The surface this binder covered, on a DUF2808 domain-containing protein from Chroococcales, was a patch of strands and loops where small hydrophobic side chains and a tyrosine lay among polar and charged groups. The binder was a 71-residue miniprotein with a leading loop and three helices.

Target sequence: MPTQNFRNLSIGLLIGFGLSSMTVVAQTNQQSEQIPKNCQELKEITTNQTHIRKKIDSVGRKNYNADFAVPAGEKFTSFKAVMLPENDATYGVTINLKYGDQSVSTALQKNVQMKRGETYTLPFQSSTEKQPYQVNFNISGANNNAYTISLMACK

Starting binder: DEKNEPEFPGDMTPKQFERYQKRKEFASQIVRLHHLGLMPDSEYQAFVAALMSYTTAEFKKLIVAAKKAFQ

Modelled complex:
Amino acid sequence: MPTQNFRNLSIGLLIGFGLSSMTVVAQTNQQSEQIPKNCQELKEITTNQTHIRKKIDSVGRKNYNADFAVPAGEKFTSFKAVMLPENDATYGVTINLKYGDQSVSTALQKNVQMKRGETYTLPFQSSTEKQPYQVNFNISGANNNAYTISLMACK
Amino acid sequence: DEKNEPEFPGDMTPKQFERYQKRKEFASQIVRLHHLGLMPDSEYQAFVAALMSYTTAEFKKLIVAAKKAFQ
């Protein structure tokens, strides 16, 4: 349709409306797969893998606990746990940080209702000035529920 | 002791789980000693690369050697 002048107006619009971002909002799923440039994936200490699949069993001691090494000699300010459940369920997520002086702190402890196949990112950080050497990821939930976890450390 | 198998995914017998837990405890000590500067980076990387082939005795030797270097 013709609009005359479009606009009376104003130019105030050169705005851009940040909206340039609008085209960007066509968004997509990409953002959920990217690793931010200031972050790196941690490795699980028994397999040296970055992504670990676990399955919960009724005795509570099999396969629901994972420890990831924090690279030495680097200073990280925050962390992100990434969880991909294979079941619709509520998961109990506990994340502990282990320090060189053998102290431990709980950085996250919450129940999270998750949907099968959706990725959940759980940020956390140390409550102290100390750098942890290891992150303990403990998941509880219903028997036979399974999930894949990975952790990132960020500067 | 021979190569330990990965436990992911899948269930372990109670005995396999006990071995897994002990190995995880040893690996955790190695990671800590490396963090403290008590283990050269090259030794740590070699440990990580061959982790599944280390016996309990080899883990203990690495831990002792790293702790002696503490001085």

Nothing was tested at the bench: all structures and effects on binding were a model's predictions.

At the start, the binder's first helix made most of the contacts, running from target Thr46 past Ala69 to Tyr133. In each round, a script applied mutations to the parent sequence, the best design so far, and they were carried forward only if the result ranked higher.

The first round, F70L, scored level with the parent sequence and was not kept. Binder position 70 lay in the third helix, where neither phenylalanine nor leucine had lasting contact with the target. Extra packing elsewhere, including binder Phe17 against target Asn63, brought no advantage.

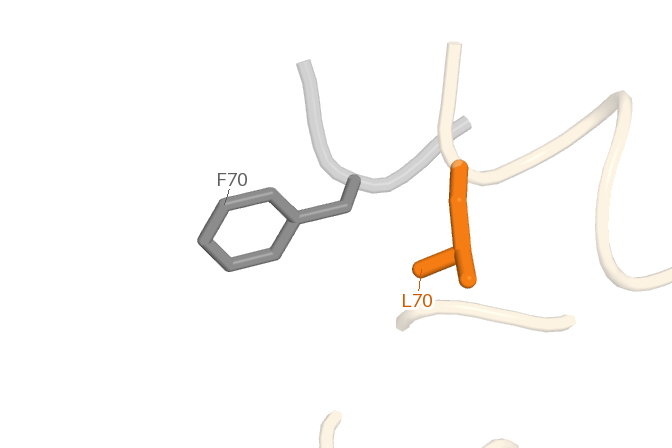
F70L, with no target residue near enough to draw; close-ups show the old side chain in gray, the new one in orange and target residues in blue. Each close-up shows one of several predicted models, with close polar atoms joined by dashes; only those that persist from model to model count as bonds in the text.

V31N ranked lower. In the first helix, binder Val31 had rested against target Ala69 and Tyr133. Asparagine kept those neighbors and added hydrogen bonds to the target's Tyr133 backbone and Gln134, but the binder shifted and lost a backbone bond to target Lys62. The new bonds may not have repaid the cost of stripping water from an amide in this hydrophobic spot.

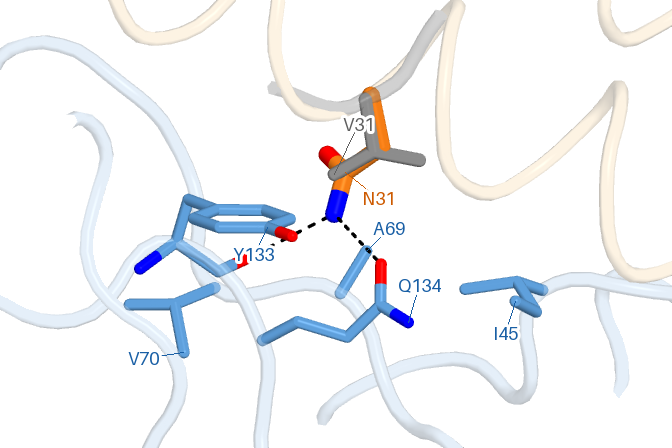
V31N beside target Ile45, Ala69, Tyr133 and Gln134.

F17Y left the ranking about where it was. Binder Phe17, early in the first helix, had leaned on target Lys62. Tyrosine, with its added hydroxyl, also reached target Asn63 and hydrogen-bonded to its backbone as the binder repositioned. The extra contacts earned nothing overall, and phenylalanine stayed.

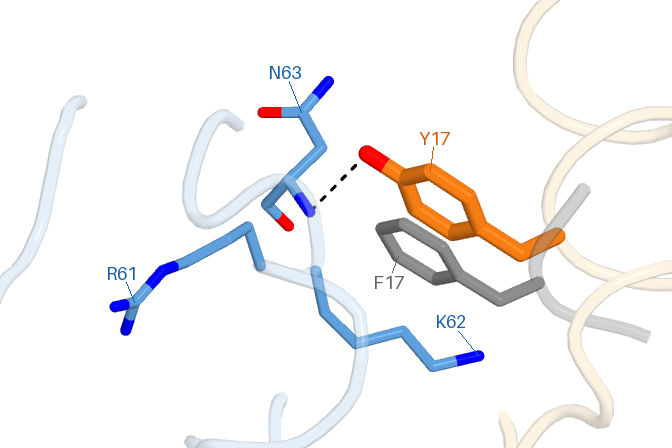
F17Y near target Arg61, Lys62 and Asn63, with the old binder laid onto the new pose.

K24Y/F59L scored far above the parent sequence and replaced it. In the first helix, binder Lys24 had lain against target Ile45 and Thr46 and formed a salt bridge with Asp67. Tyrosine packed against all three and hydrogen-bonded to target Asp67 and Lys98, pairing a broad ring with a polar tip. The binder also moved, bringing its Phe8 from target Thr47 to Arg53 and Lys55. Binder position 59, in the third helix, had no stable contact either way, so tyrosine seemed the likelier cause, though neither mutation was tested alone.

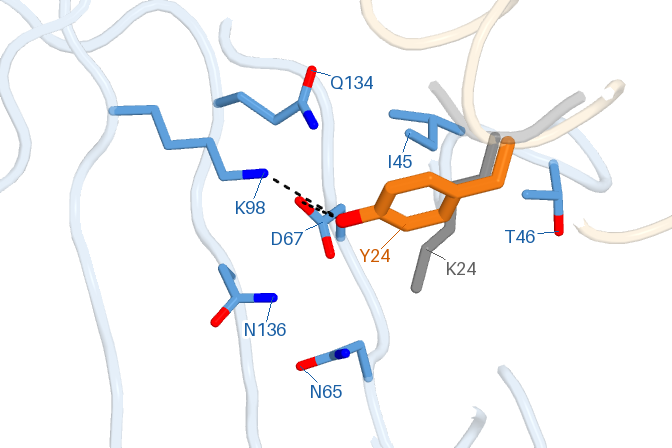
K24Y among target Ile45, Thr46, Asp67 and Lys98.

With Y24L/H34Y, the modelled interface deteriorated sharply. Leucine preserved the packing against target Ile45, Thr46 and Asp67, but could not supply the hydrogen bonds to Asp67 and Lys98. Farther along the helix, binder position 34 only grazed target Ala72 before and after. A purely hydrocarbon side chain beside charged groups may have been costly, but the pose changed and H34Y could also have been responsible.

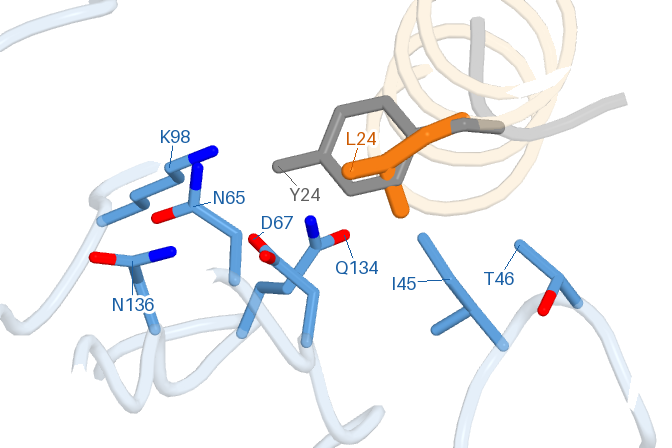
Y24L among target Ile45, Thr46, Asp67 and Lys98.

F8L/Y20M was inferior by the score. The binder's loop residue Phe8 had lain along target Arg53, Lys54 and Lys55, whereas leucine merely brushed Val59. In the first helix, binder Tyr20 had touched target Thr46 and hydrogen-bonded to Lys54, while methionine found no regular partner. Binder Glu7 also lost its salt bridge to target Arg53. Letting go of this basic strand plausibly explained the drop, though the mutations could not be separated.

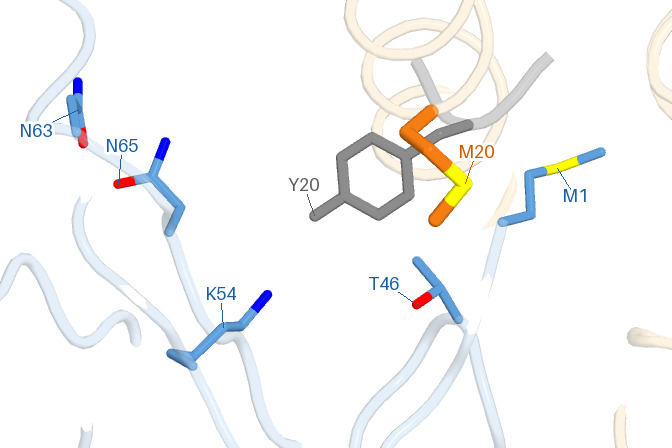
Y20M with target Thr46, Lys54, Asn63 and Asn65.

F70L came up again, now on the parent sequence carrying K24Y/F59L, and the result was a tie. As before, neither side chain engaged the target from this third-helix position.

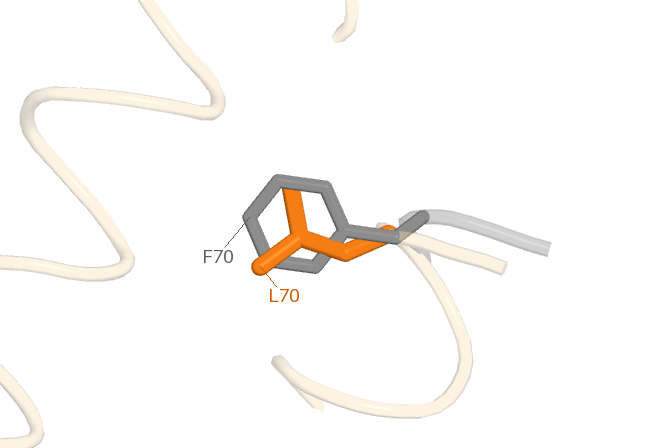
F70L, with the old binder laid onto the new pose and no target residue near enough to draw.

V31I ranked alongside the parent sequence and was not adopted. Isoleucine retained the contacts with target Ala69 and Tyr133 and, being one carbon larger, reached Ile45 too. Together with the asparagine result, this suggested that hydrophobic character mattered more than exact size at binder position 31.

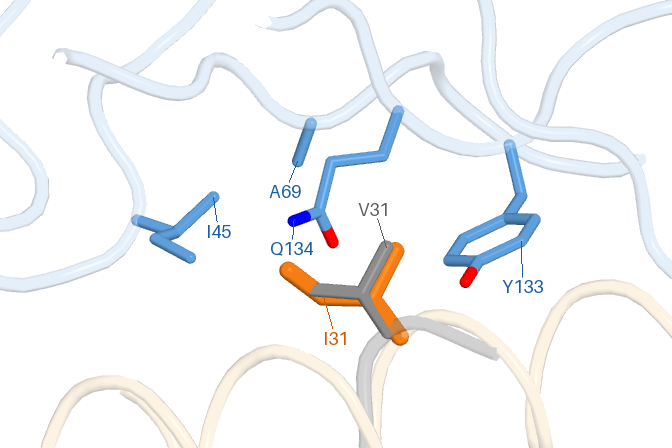
V31I beside target Ile45, Ala69, Tyr133 and Gln134.

The score held steady for P9V/L36M. In the binder's loop, Pro9 had sat against target Asn63, while valine only skimmed Asp57, Arg61 and Lys62. Late in the first helix, methionine covered target Gly100 as binder Leu36 had. Glycine leaves its backbone exposed, and apparently either nonpolar side chain could lie there.

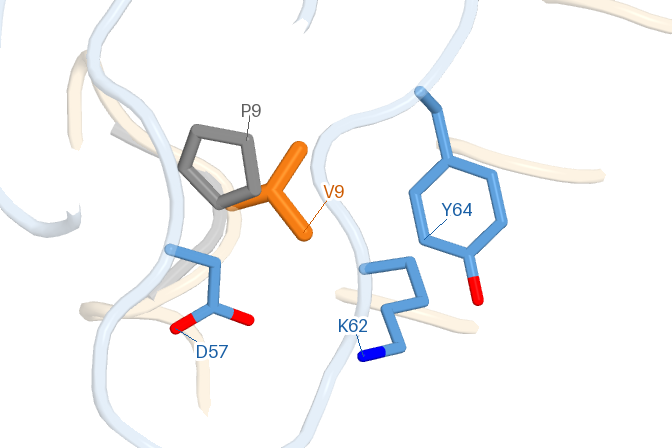
P9V near target Asp57, Lys62 and Tyr64, with the old binder superimposed on the new pose.

Y20Q/H34Y scored far below the parent sequence. Binder position 20 gave up target Thr46 and Lys54 for packing and a backbone hydrogen bond with Tyr64. The binder's new Tyr34 settled against target Ala72, and in the altered pose binder Phe8 left target Arg53 and Lys55. Losing the basic strand was again a plausible cause. However, H34Y had now appeared in two steep declines and could have contributed to both.

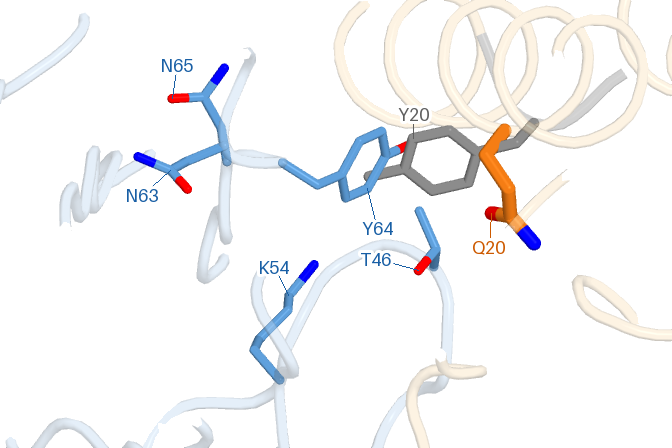
Y20Q with target Thr46, Lys54 and Tyr64.

R23K made no appreciable difference to the ranking. Binder Arg23, in the first helix, had hydrogen-bonded to the backbone of target Thr46. Lysine kept the positive charge but hardly reached that residue, which suggested the bond was dispensable.

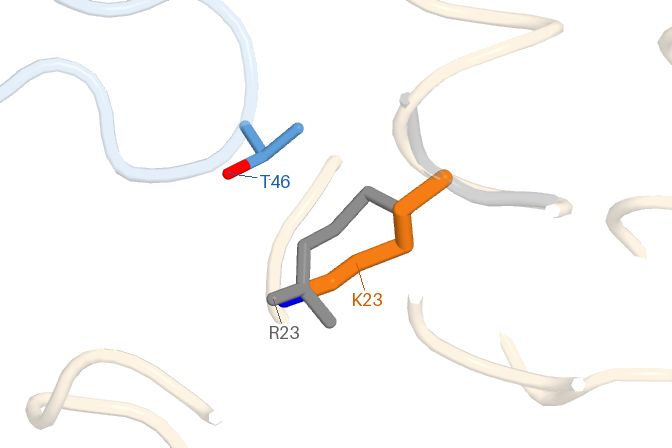
R23K beside target Thr46, with the old binder laid onto the new pose.

P9S scored on a par with the parent sequence. Replacing the loop's rigid proline exchanged packing at target Asn63 for a backbone hydrogen bond with Arg53. The binder moved, and its Asp11 bonded to target Ser58, while its Glu7 salt bridge and some packing by its Phe8 and Tyr20 disappeared. Gains and losses may have cancelled.

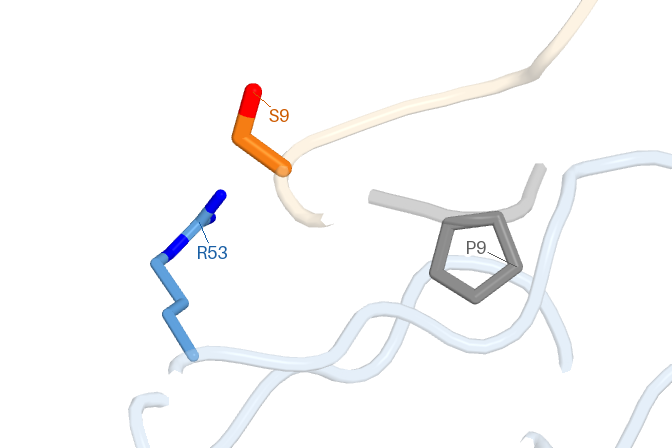
P9S beside target Arg53, with the old binder superimposed on the new pose.

R23Q/Y24Q ranked neither higher nor lower. Binder Gln23 scarcely met target Thr46. Binder Gln24 packed against that threonine and hydrogen-bonded to it, but lacked tyrosine's contacts with target Ile45, Asp67 and Lys98. The contacts did not explain why so much could be lost at no cost. At least in this pairing, binder position 24 did not need an aromatic ring.

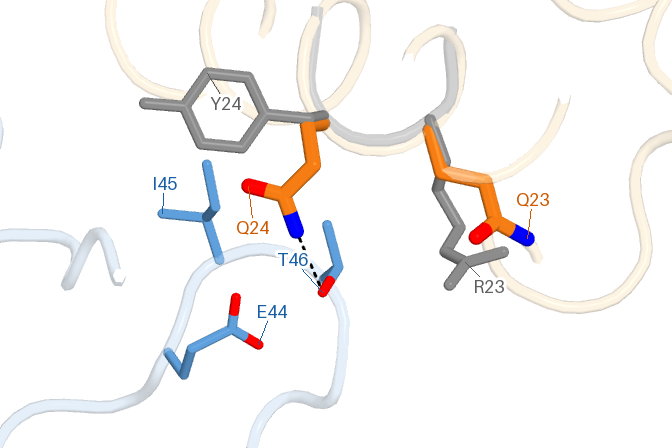
R23Q and Y24Q near target Glu44, Ile45 and Thr46, with the old binder laid onto the new pose.

With E7D/R23E, the score was essentially unchanged. Binder Glu7 had formed a salt bridge with target Arg53, whereas the shorter aspartate only brushed Asp57 and Arg61. Binder Glu23 rested on target Thr46 without arginine's hydrogen bond. Binder Phe8 also lost its packing along target Arg53 to Lys55, so separation of that ring from the strand was probably not enough to explain the earlier declines.

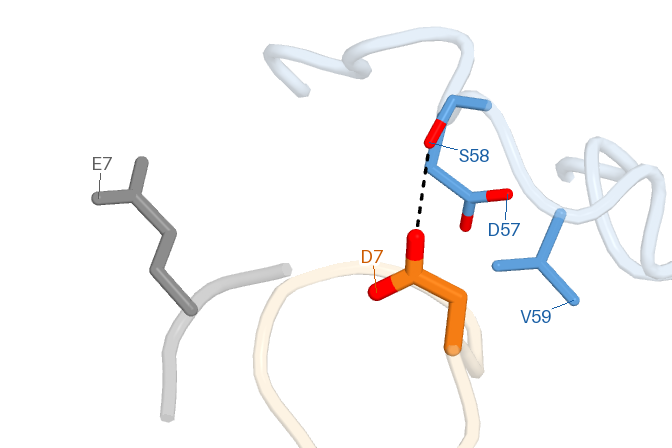
E7D near target Asp57, Ser58 and Val59, with the old binder superimposed on the new pose.

F8W was equivalent to the parent sequence by the score. Tryptophan lay along target Arg53, Lys54 and Lys55 just as phenylalanine had. The long stems of these basic side chains can accommodate an aromatic face, but the larger ring found no additional partner.

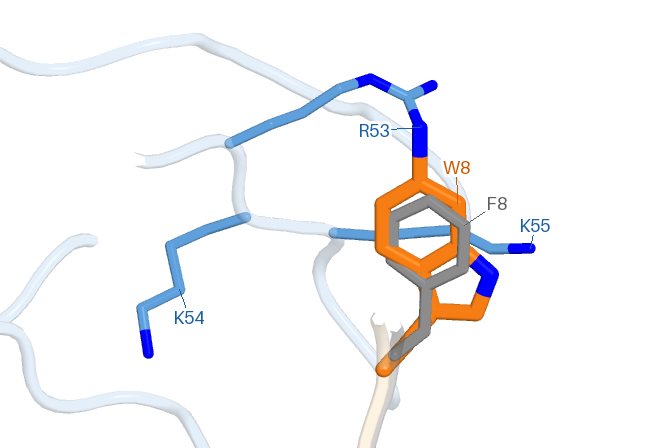
F8W against target Arg53, Lys54 and Lys55.

Q29L ranked higher and joined K24Y/F59L in the parent sequence. Neither glutamine nor leucine made sustained target contact from this first-helix position. Elsewhere, binder Asp11 gained a salt bridge to target Lys55, binder Tyr24 traded its bond to target Lys98 for one to the Asp67 backbone, and binder Tyr20 and Arg23 lost contacts with target Thr46. Leucine favors helices and may have steadied this one, but the contacts offered no direct explanation.

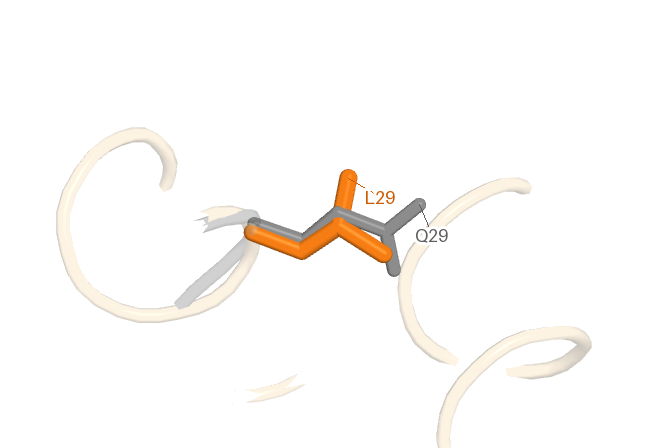
Q29L, with no target residue near enough to draw.

F17W/V48I roughly matched the new parent sequence in score. Binder Phe17 no longer had a consistent partner, and tryptophan only grazed target Lys62. In the second helix, isoleucine met target Asn48 as binder Val48 had. Contacts with target Thr46 returned while others, including the salt bridge to target Lys55, vanished, and the added bulk brought no net benefit.

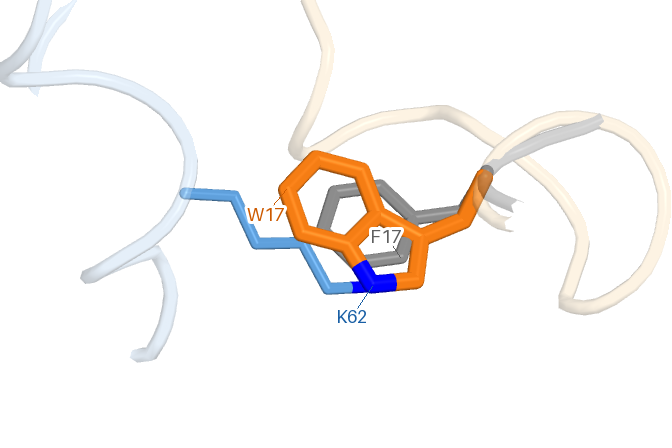
F17W near target Lys62, with the old binder laid onto the new pose.

L36I did not move the ranking appreciably and was not kept. The binder shifted, but isoleucine still covered target Gly100. Like methionine earlier, it suggested that this contact tolerated several hydrophobic shapes.

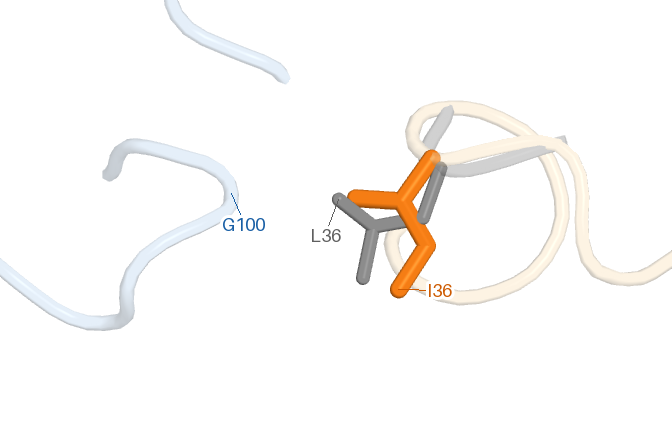
L36I beside target Gly100, with the old binder superimposed on the new pose.

The best design overall carried K24Y/Q29L/F59L. It ranked far higher than the starting binder, and its interface was predicted with confidence.

Final binder: DEKNEPEFPGDMTPKQFERYQKRYEFASLIVRLHHLGLMPDSEYQAFVAALMSYTTAELKKLIVAAKKAFQ

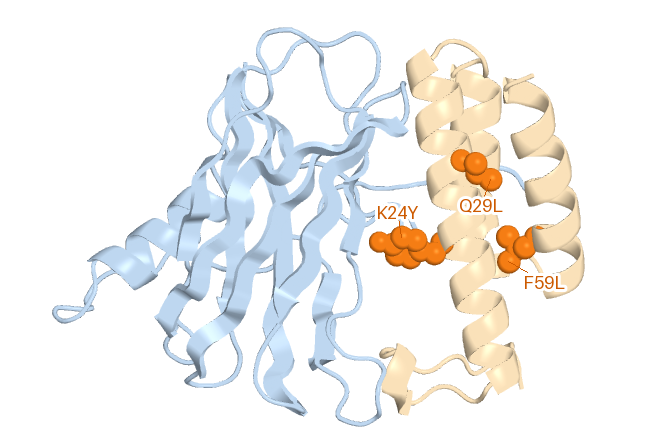
The final complex, with the target in pale blue, the binder in pale orange and side chains that differ from the start as orange spheres.

Against this target, the predictions favored a binder whose first helix combined hydrophobic packing with well-placed hydrogen bonds. In the best design, binder Tyr24 covered target Ile45 and Thr46 and bonded to Asp67. Glutamine was tolerated in its place alongside R23Q, hinting that an uncharged side chain able to hydrogen-bond suited the site. Binder position 31 did best with valine or isoleucine against target Ala69 and Tyr133, and binder position 36 accepted leucine, methionine or isoleucine over target Gly100. Leucine was preferred to glutamine at binder position 29, outside the direct interface. The binder's Ala27, Ser28, Arg32, His35 and Leu51 also made contacts, but were never varied.

At the target's basic strand, Arg53 to Lys55, the best design offered a hydrogen bond from Tyr20, an aromatic ring from Phe8 and acidic partners in Glu7 and Asp11, although the loop contacts could rearrange without penalty. The predictions argued against asparagine at binder position 31 and gave no reward for extra bulk at positions 8, 17 or 48. They also disfavored Y24L/H34Y, F8L/Y20M and Y20Q/H34Y. Because those mutations came in pairs, the cautious reading was to keep the binder's Phe8, Tyr20, Tyr24 and His34 together.